# Side-chain replacements in a nanobody designed against a DUF6970 protein

The target was a DUF6970 domain-containing protein from Bacteroidota.

Target sequence: MRALVLLFLTSTLALTAASCEKIEVAGGTPKCIEKEIREFNQTSSCDDASVSEYWFQNKTVFTFEPGTCGADMATPVYDAKCNRLGSLGGIQGNTKINGEDFSNAEFVRVVWEK

Starting nanobody, numbered sequentially along the chain: DVQLVESGGGLVNPGGSLRLSCAASGRTSNILTMGWFRQAPGKEREFVVAIRYDGRTKDAVSLEGRFTISRDNAKNTVYLQINSLRPEDTAVYYCASSKFVSFRSLLRGSSFAYWGQGTLVTVSS

Modelled complex:
Amino acid sequence: MRALVLLFLTSTLALTAASCEKIEVAGGTPKCIEKEIREFNQTSSCDDASVSEYWFQNKTVFTFEPGTCGADMATPVYDAKCNRLGSLGGIQGNTKINGEDFSNAEFVRVVWEK
Amino acid sequence: DVQLVESGGGLVNPGGSLRLSCAASGRTSNILTMGWFRQAPGKEREFVVAIRYDGRTKDAVSLEGRFTISRDNAKNTVYLQINSLRPEDTAVYYCASSKFVSFRSLLRGSSFAYWGQGTLVTVSS
């Protein structure tokens, strides 16, 4: 009679916690915009989508640029509180946000790229 | 209030090379993307190649890499190098600029707010 001690080591399977998906959003980006970026990353079809920060009409705004994989795609524009201000491009080729041509906006930075 | 001036067009033999230039002036700090388009007689304007402020480029796949864009930031100038010229490359070549960082709407050029007057390239047959 020799006792076989079966050590049931419940090895905690190292779940692939290192595989947690993290998008890289520029520091100082509003939390609500970061949430919109996460959704945009999941839903956008182009591999060159991006989100950029501009100064426009005395406030910070964000463009959600869909990329180059299709014609007539629209670019939603949000303020820092995630109110949708309108969109640029699309079938009509819109250039205006809140009554003013977006060519007047001043580029600040890219906050996210796919 | 950006002005774009193309130069370097002319008559060239098939198989030759040509370098076009586009000098930008005015509020050049707002230029984030510059590109080249062309329009052959009786055809729609088509995208050729673009360069982003950070040096990334995008070209039309149908042109098979014969068209290369480059930039000289000190001169606010972009160049189009055209190699292995073919008669079907005969067109007016336009420089354009954009305030957007993505290459969006390349097929129509609608993201490009400022345009030059164009320079003619003729490839003899």
């Amino acid at each position: 009679m020799r006792a076989l001690v079966l050590l049931f080591l419940t090895s905690t399977l190292a779940l692939t916690a290192a595989s947690c998906e993290k998008i890289e959003v520029a520091g100082g980006t509003p939390k609500c915009i970061e949430k919109e970026i996460r959704e945009f990353n999941q839903t956008s079809s182009c591999d060159d989508a991006s989100v950029s920060e501009y100064w426009f009409q005395n406030k910070t705004v964000f463009t959600f640029e869909p990329g180059t994989c299709g014609a007539d795609m629209a670019t939603p524009v949000y303020d820092a509180k995630c109110n949708r201000l309108g969109s640029l491009g699309g079938i009509q080729g819109n250039t205006k946000i809140n009554g003013e041509d977006f060519s007047n906006a001043e580029f600040v930075r890219v906050v996210w790229e796919k | 209030d950006v002005q774009l001036v193309e130069s370097g067009g002319g008559l060239v033999n098939p198989g030759g090379s040509l370098r076009l230039s586009c000098a930008a002036s005015g509020r050049t700090s707002n230029i984030l993307t510059m590109g080249w388009f062309r329009q052959a007689p009786g055809k729609e304007r088509e995208f050729v190649v673009a360069i982003r402020y950070d040096g990334r480029t995008k070209d039309a796949v149908s042109l098979e890499g014969r068209f290369t864009i480059s930039r000289d930031n000190a001169k606010n100038t972009v160049y189009l190098q055209i190699n292995s010229l073919r008669p079907e490359d005969t067109a007016v070549y336009y420089c354009a600029s954009s305030k957007f960082v993505s290459f969006r709407s390349l097929l129509r050029g609608s993201s490009f707010a400022y345009w030059g007057q164009g320079t003619l390239v003729t490839v003899s047959s």

Every structure described here, and every gain, loss or lack of change, was computed rather than measured.

1. R52S/R56Y/L107G/R108D scored below the starting design. The variant gave up three arginines and a leucine across CDR2 and CDR3. Neither it nor the starting design could be placed reliably on the target, so contacts could not explain the drop.

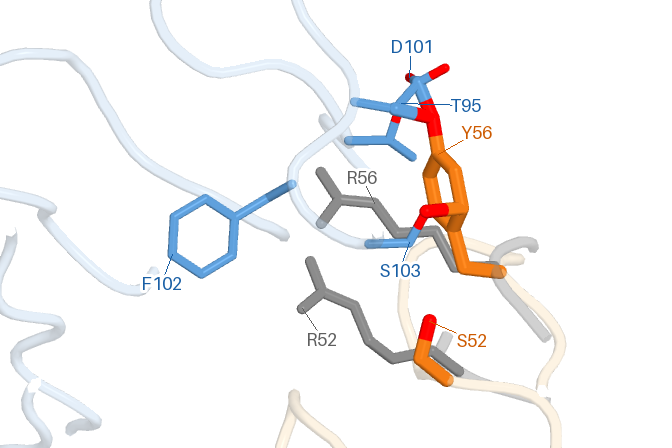
R56Y and R52S near target T95, D101, F102 and S103, with the old binder laid onto the new pose, old side chains gray, new ones orange and target residues blue. Throughout, dashed lines are the polar contacts of just the one model drawn; the text follows the consensus of the predictions, so the two can differ.

2. R56L/F103M/S105N/R108K also fell below the starting design. It removed a CDR2 charge and altered three CDR3 side chains, but the binding mode remained uncertain and no replacement could be singled out.

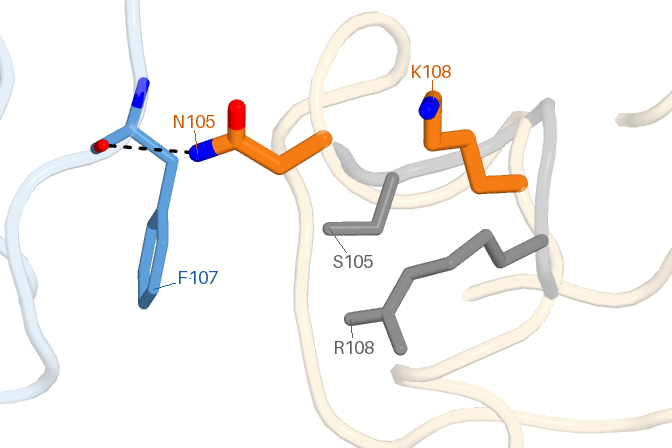
R108K and S105N with target F107, the old binder laid onto the new pose.

3. With L32G/S102Y/R104Q/S105K, the design again scored below the start. Trimming a CDR1 leucine and placing larger side chains at binder positions 102 and 105 produced no dependable interface to interpret.

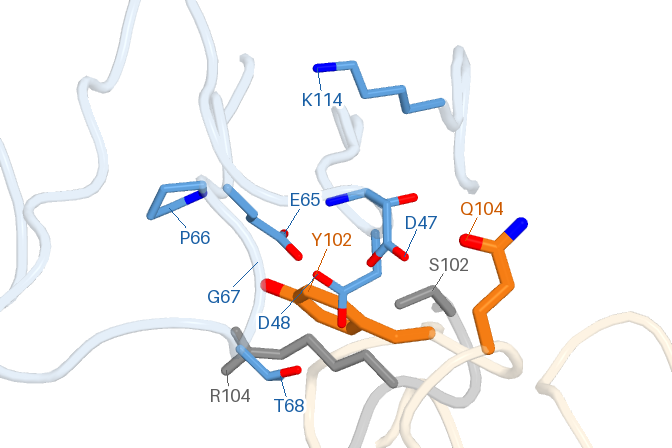
R104Q and S102Y with target D47, D48, E65 to T68 and K114, the old binder laid onto the new pose.

4. S102G/S105I/S111L/F112Y scored far above the starting design and became the current lead. A well-defined complex now appeared. In CDR3, I105 lay against target E65, T75 and L88, and L111 rested on S103 in a target helix. Binder G102 only grazed target Y54 and E65, while Y112 made no consistent contact. Exchanging two serines for branched nonpolar residues plausibly supplied surface to bury, although this variant could not apportion the credit.

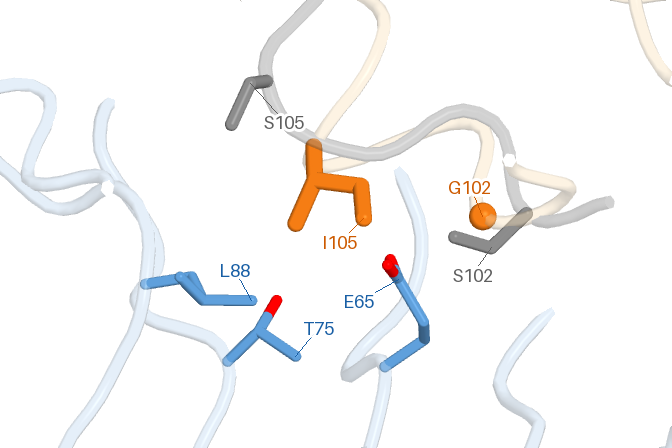
S105I and S102G with target E65, T75 and L88, the old binder laid onto the new pose.

5. R52T/Y53F/G102L/R108Q landed far below the current lead, with no reliable placement. In the lead, binder R52 formed a salt bridge with target E113, and Y53 brushed target F107 and V110. Binder R108 paired with target D72, hydrogen-bonded to the backbone of G90 and I91, and lay against G93. Losing two charge pairs could have hurt, as could adding bulk at binder position 102.

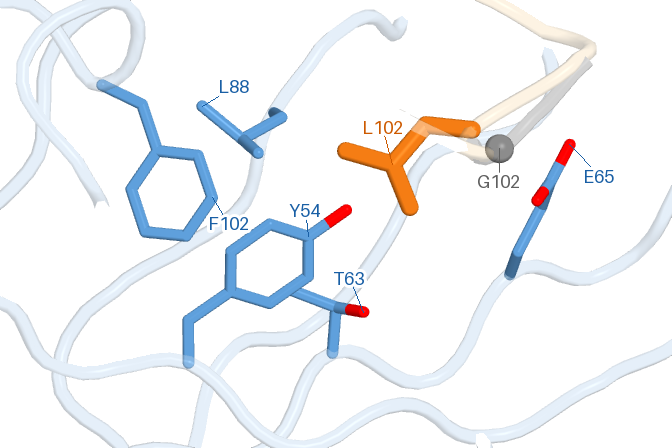
G102L with target Y54, T63, E65, L88 and F102.

6. R104L scored above the current lead and took its place. This CDR3 arginine had lain along target P66, T68 and M73, hydrogen-bonding to the backbone of G67 and G70. Leucine gave up those two bonds, kept the backbone hydrogen bond to target E65, and nestled against E65, P66, A71 and M73. Binder F103 gained its own backbone bond to E65, while I105 stopped packing against that residue and L107 left target T68. The proline, alanine and methionine patch apparently suited a compact nonpolar side chain better than a long charged one.

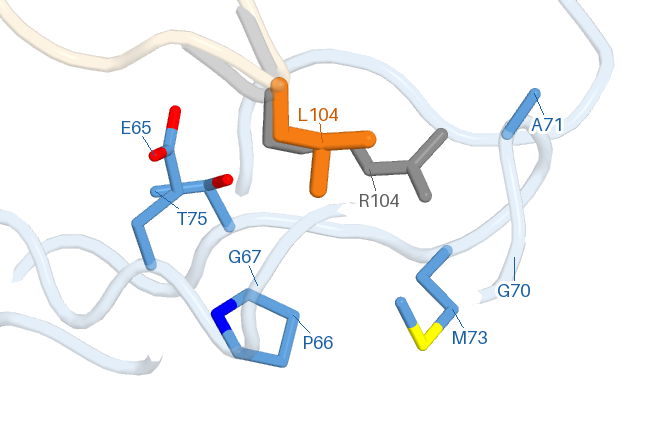
R104L with target E65, P66, G67, G70, A71, M73 and T75.

7. L111N dropped the design far below the current lead. The leucine had rested on target S103, and with asparagine the complex was no longer well defined. Because the two side chains are similar in size, the result suggested that this position needed nonpolar surface, even next to a serine.

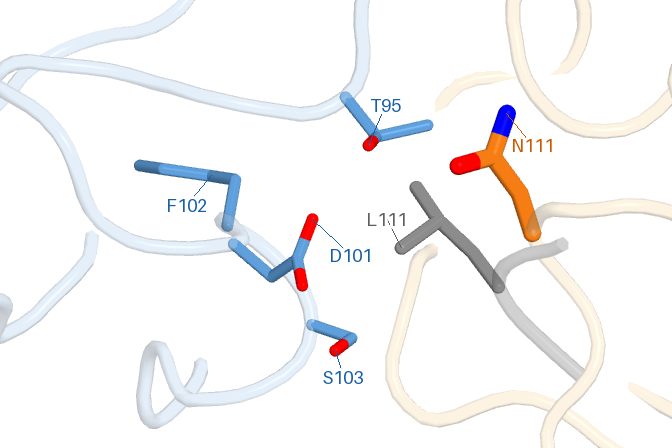
L111N with target T95, D101, F102 and S103.

8. G102T scored far below the current lead. The binder's glycine had made only glancing contact with target Y54 and E65, yet threonine left the nanobody without a settled position. Glycine may have allowed a close approach to these target strands, or a backbone bend that a branched residue resists.

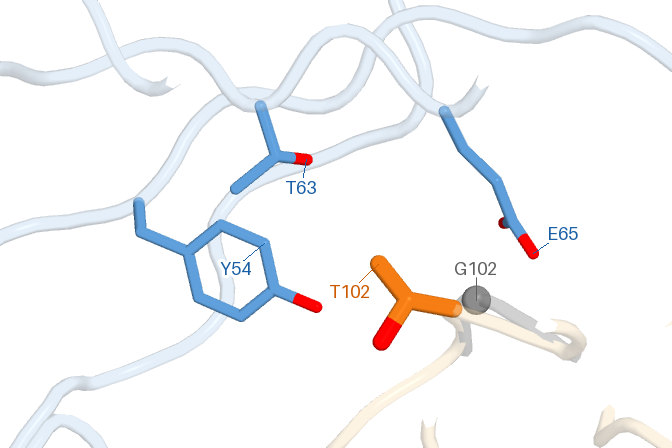
G102T with target Y54, T63 and E65.

9. L32Y/G102I/L104P/L107F came in far below the current lead. Binder Y32 kept the leucine's contact with target F107, and I102 reached target Y54, T63, T75 and F102, but the nanobody shifted. P104, which has no backbone NH to donate, lost the hydrogen bond to target E65 and the contact with A71. Binder position 107 traded target A71 for a faint touch on G93. The binder's R52 salt bridge and the K99 bond to target S103 vanished, while R56 and K58 found backbone partners in target D48 and T68. The extra contacts at position 102 thus came with a rearranged interface, for which no single replacement could be blamed.

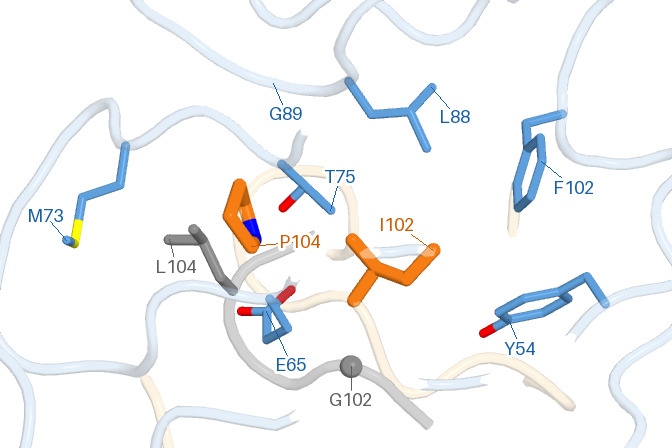
L104P and G102I with target Y54, E65, M73, T75, L88, G89 and F102.

10. G102R put the design far below the current lead. Arginine might in principle pair with nearby target E65, but no trustworthy complex emerged. As with threonine, crowding or a change in loop shape was a likely cause.

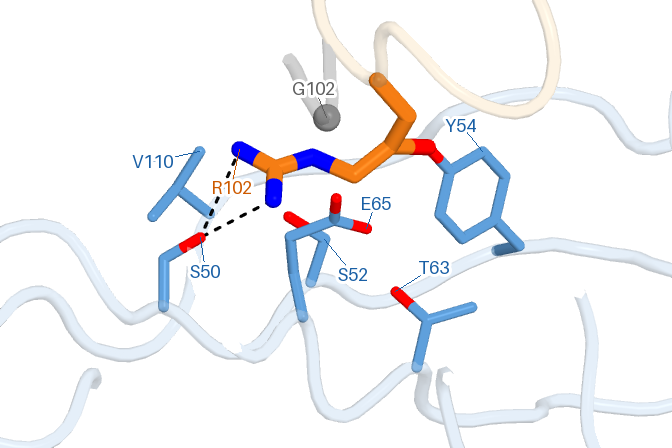
G102R with target S50, S52, Y54, T63, E65 and V110.

11. F103L scored far below the current lead. The binder's phenylalanine had bonded to target E65 through its backbone, whereas leucine merely skimmed target T68. Binder L104 also lost its bond and packing with E65, and K58 lost its hydrogen bond to T68. Since leucine offers the same backbone atoms, the aromatic ring probably helped hold CDR3 in shape.

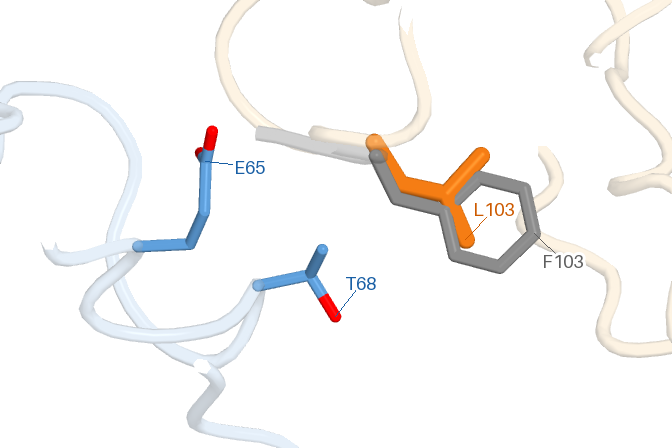
F103L with target E65 and T68.

12. K99H finished below the current lead. This CDR3 lysine had hydrogen-bonded to the backbone of target S103 and A105, while histidine only brushed those residues, Y54 and F107. Binder Y53, F100 and L107 gained packing with target F107, L88 and T68, respectively. However, F100 left target S103 and A105, and binder F103 lost its bond to E65. The rigid ring seemed to take up room without replacing the lysine's bonds.

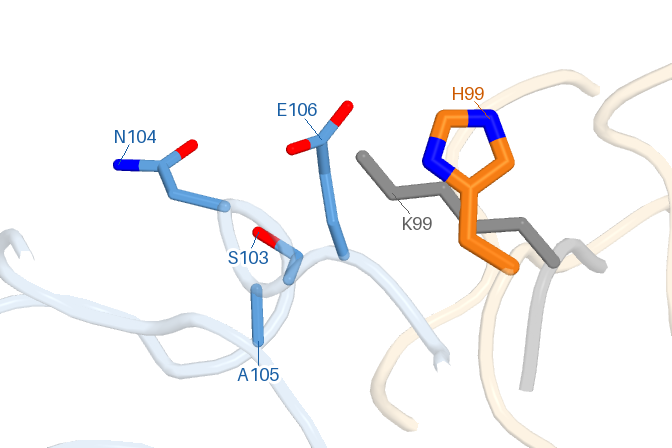
K99H with target S103, N104, A105 and E106.

13. L32I/K58D/I105H/L111R scored far below the current lead and had no dependable binding mode. In the lead, binder L32 met target F107, K58 hydrogen-bonded to T68, I105 covered T75 and L88, and L111 met S103. The variant reversed a charge and made two nonpolar contacts polar. A penalty at position 111 would agree with L111N, but the causes could not be separated.

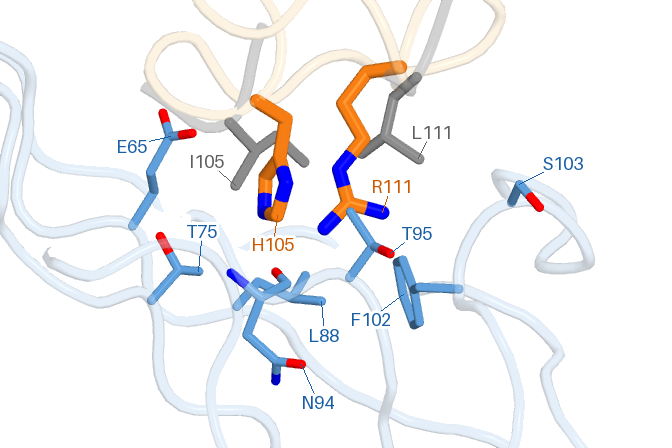
I105H and L111R with target E65, T75, L88, N94, T95, F102 and S103, the variant laid onto the earlier design's pose.

14. R56H/L104Y/I105S/L111V likewise ended far below the current lead, its placement uncertain. It removed the binder arginine paired with target E113 and enlarged the residue facing target P66, A71 and M73. It also shortened the side chains that had reached target L88 and S103. Any of these could have contributed.

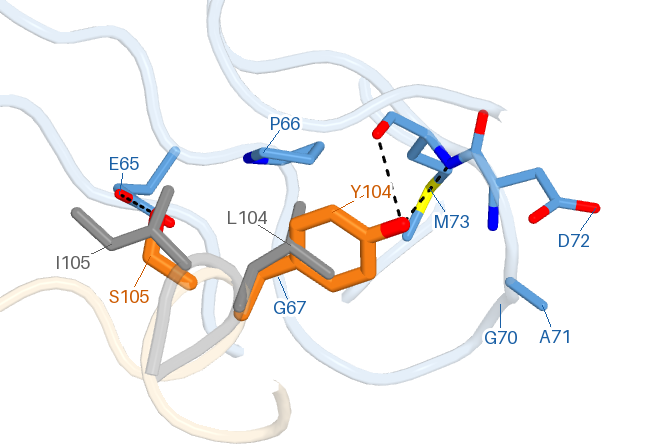
L104Y and I105S with target E65, P66, G67, G70, A71, D72 and M73.

15. G102S scored far below the current lead. Simply restoring the original serine opposite target Y54 and E65 was enough to lose the defined complex. This isolated the glycine as an essential part of the lead despite its sparse contacts, presumably because of its small size or backbone freedom.

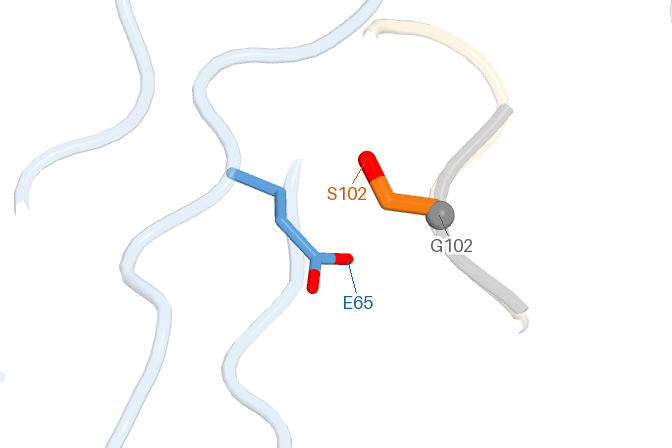
G102S with target E65.

16. K99G rose far above the current lead and was kept. Glycine surrendered the lysine's bonds to target S103 and A105 and only lightly touched Y54 and F107. Binder Y53, F100 and I105 gained packing with target F107, L88 and G89, respectively, while F100 left S103. The binder's R52 salt bridge to target E113 disappeared, but so did a close, like-charge approach of binder D54 to E113. Histidine had brought the same Y53 and F100 gains, so these alone did not explain the result. Removing the side chain may have let the loop settle in a way that neither larger residue allowed.

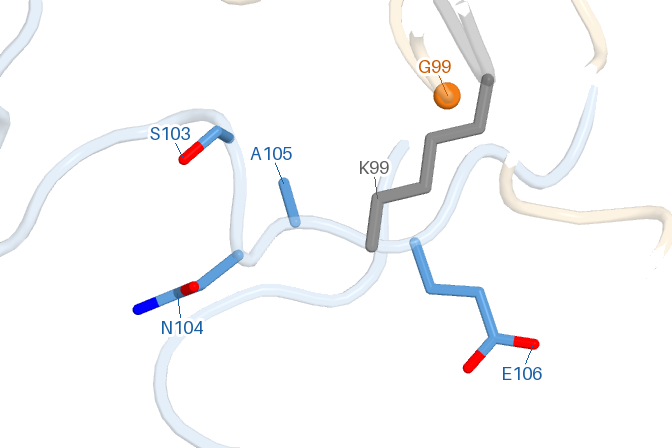
K99G with target S103, N104, A105 and E106.

The best design overall carried K99G/S102G/R104L/S105I/S111L/F112Y and scored far above the start, with a confidently predicted interface.

Final sequence: DVQLVESGGGLVNPGGSLRLSCAASGRTSNILTMGWFRQAPGKEREFVVAIRYDGRTKDAVSLEGRFTISRDNAKNTVYLQINSLRPEDTAVYYCASSGFVGFLILLRGSLYAYWGQGTLVTVSS

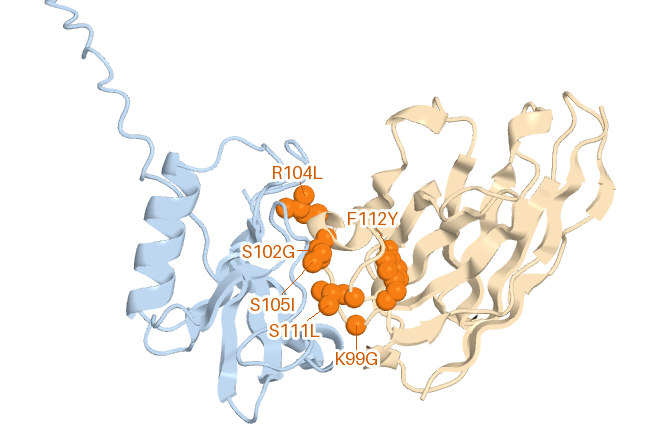
The final complex, with the target pale blue, the binder pale orange and side chains that differ from the start as orange spheres.

For this target, the predictions favored a largely nonpolar CDR3 face with glycines at binder positions 99 and 102. Binder L104 covered target P66, A71 and M73, I105 covered L88 and G89, and L111 covered T95, F102 and S103. Binder F100 lay against target Y54, L88 and F102, V101 made a backbone bond to Y54, and L107 met T68. Target F107 was contacted by binder L32, Y53 and V101. Polar support came from binder R56 paired with target E113, K58 bonded to T68, and R108 bonded to the G90 backbone, though none of these three was tested alone.

The clearest things to avoid were a side chain at binder position 102, lysine or histidine at 99, leucine in place of the ring at 103, arginine at 104 and polar asparagine at 111. Overall, the models preferred close nonpolar packing and room for the loop over keeping every hydrogen bond.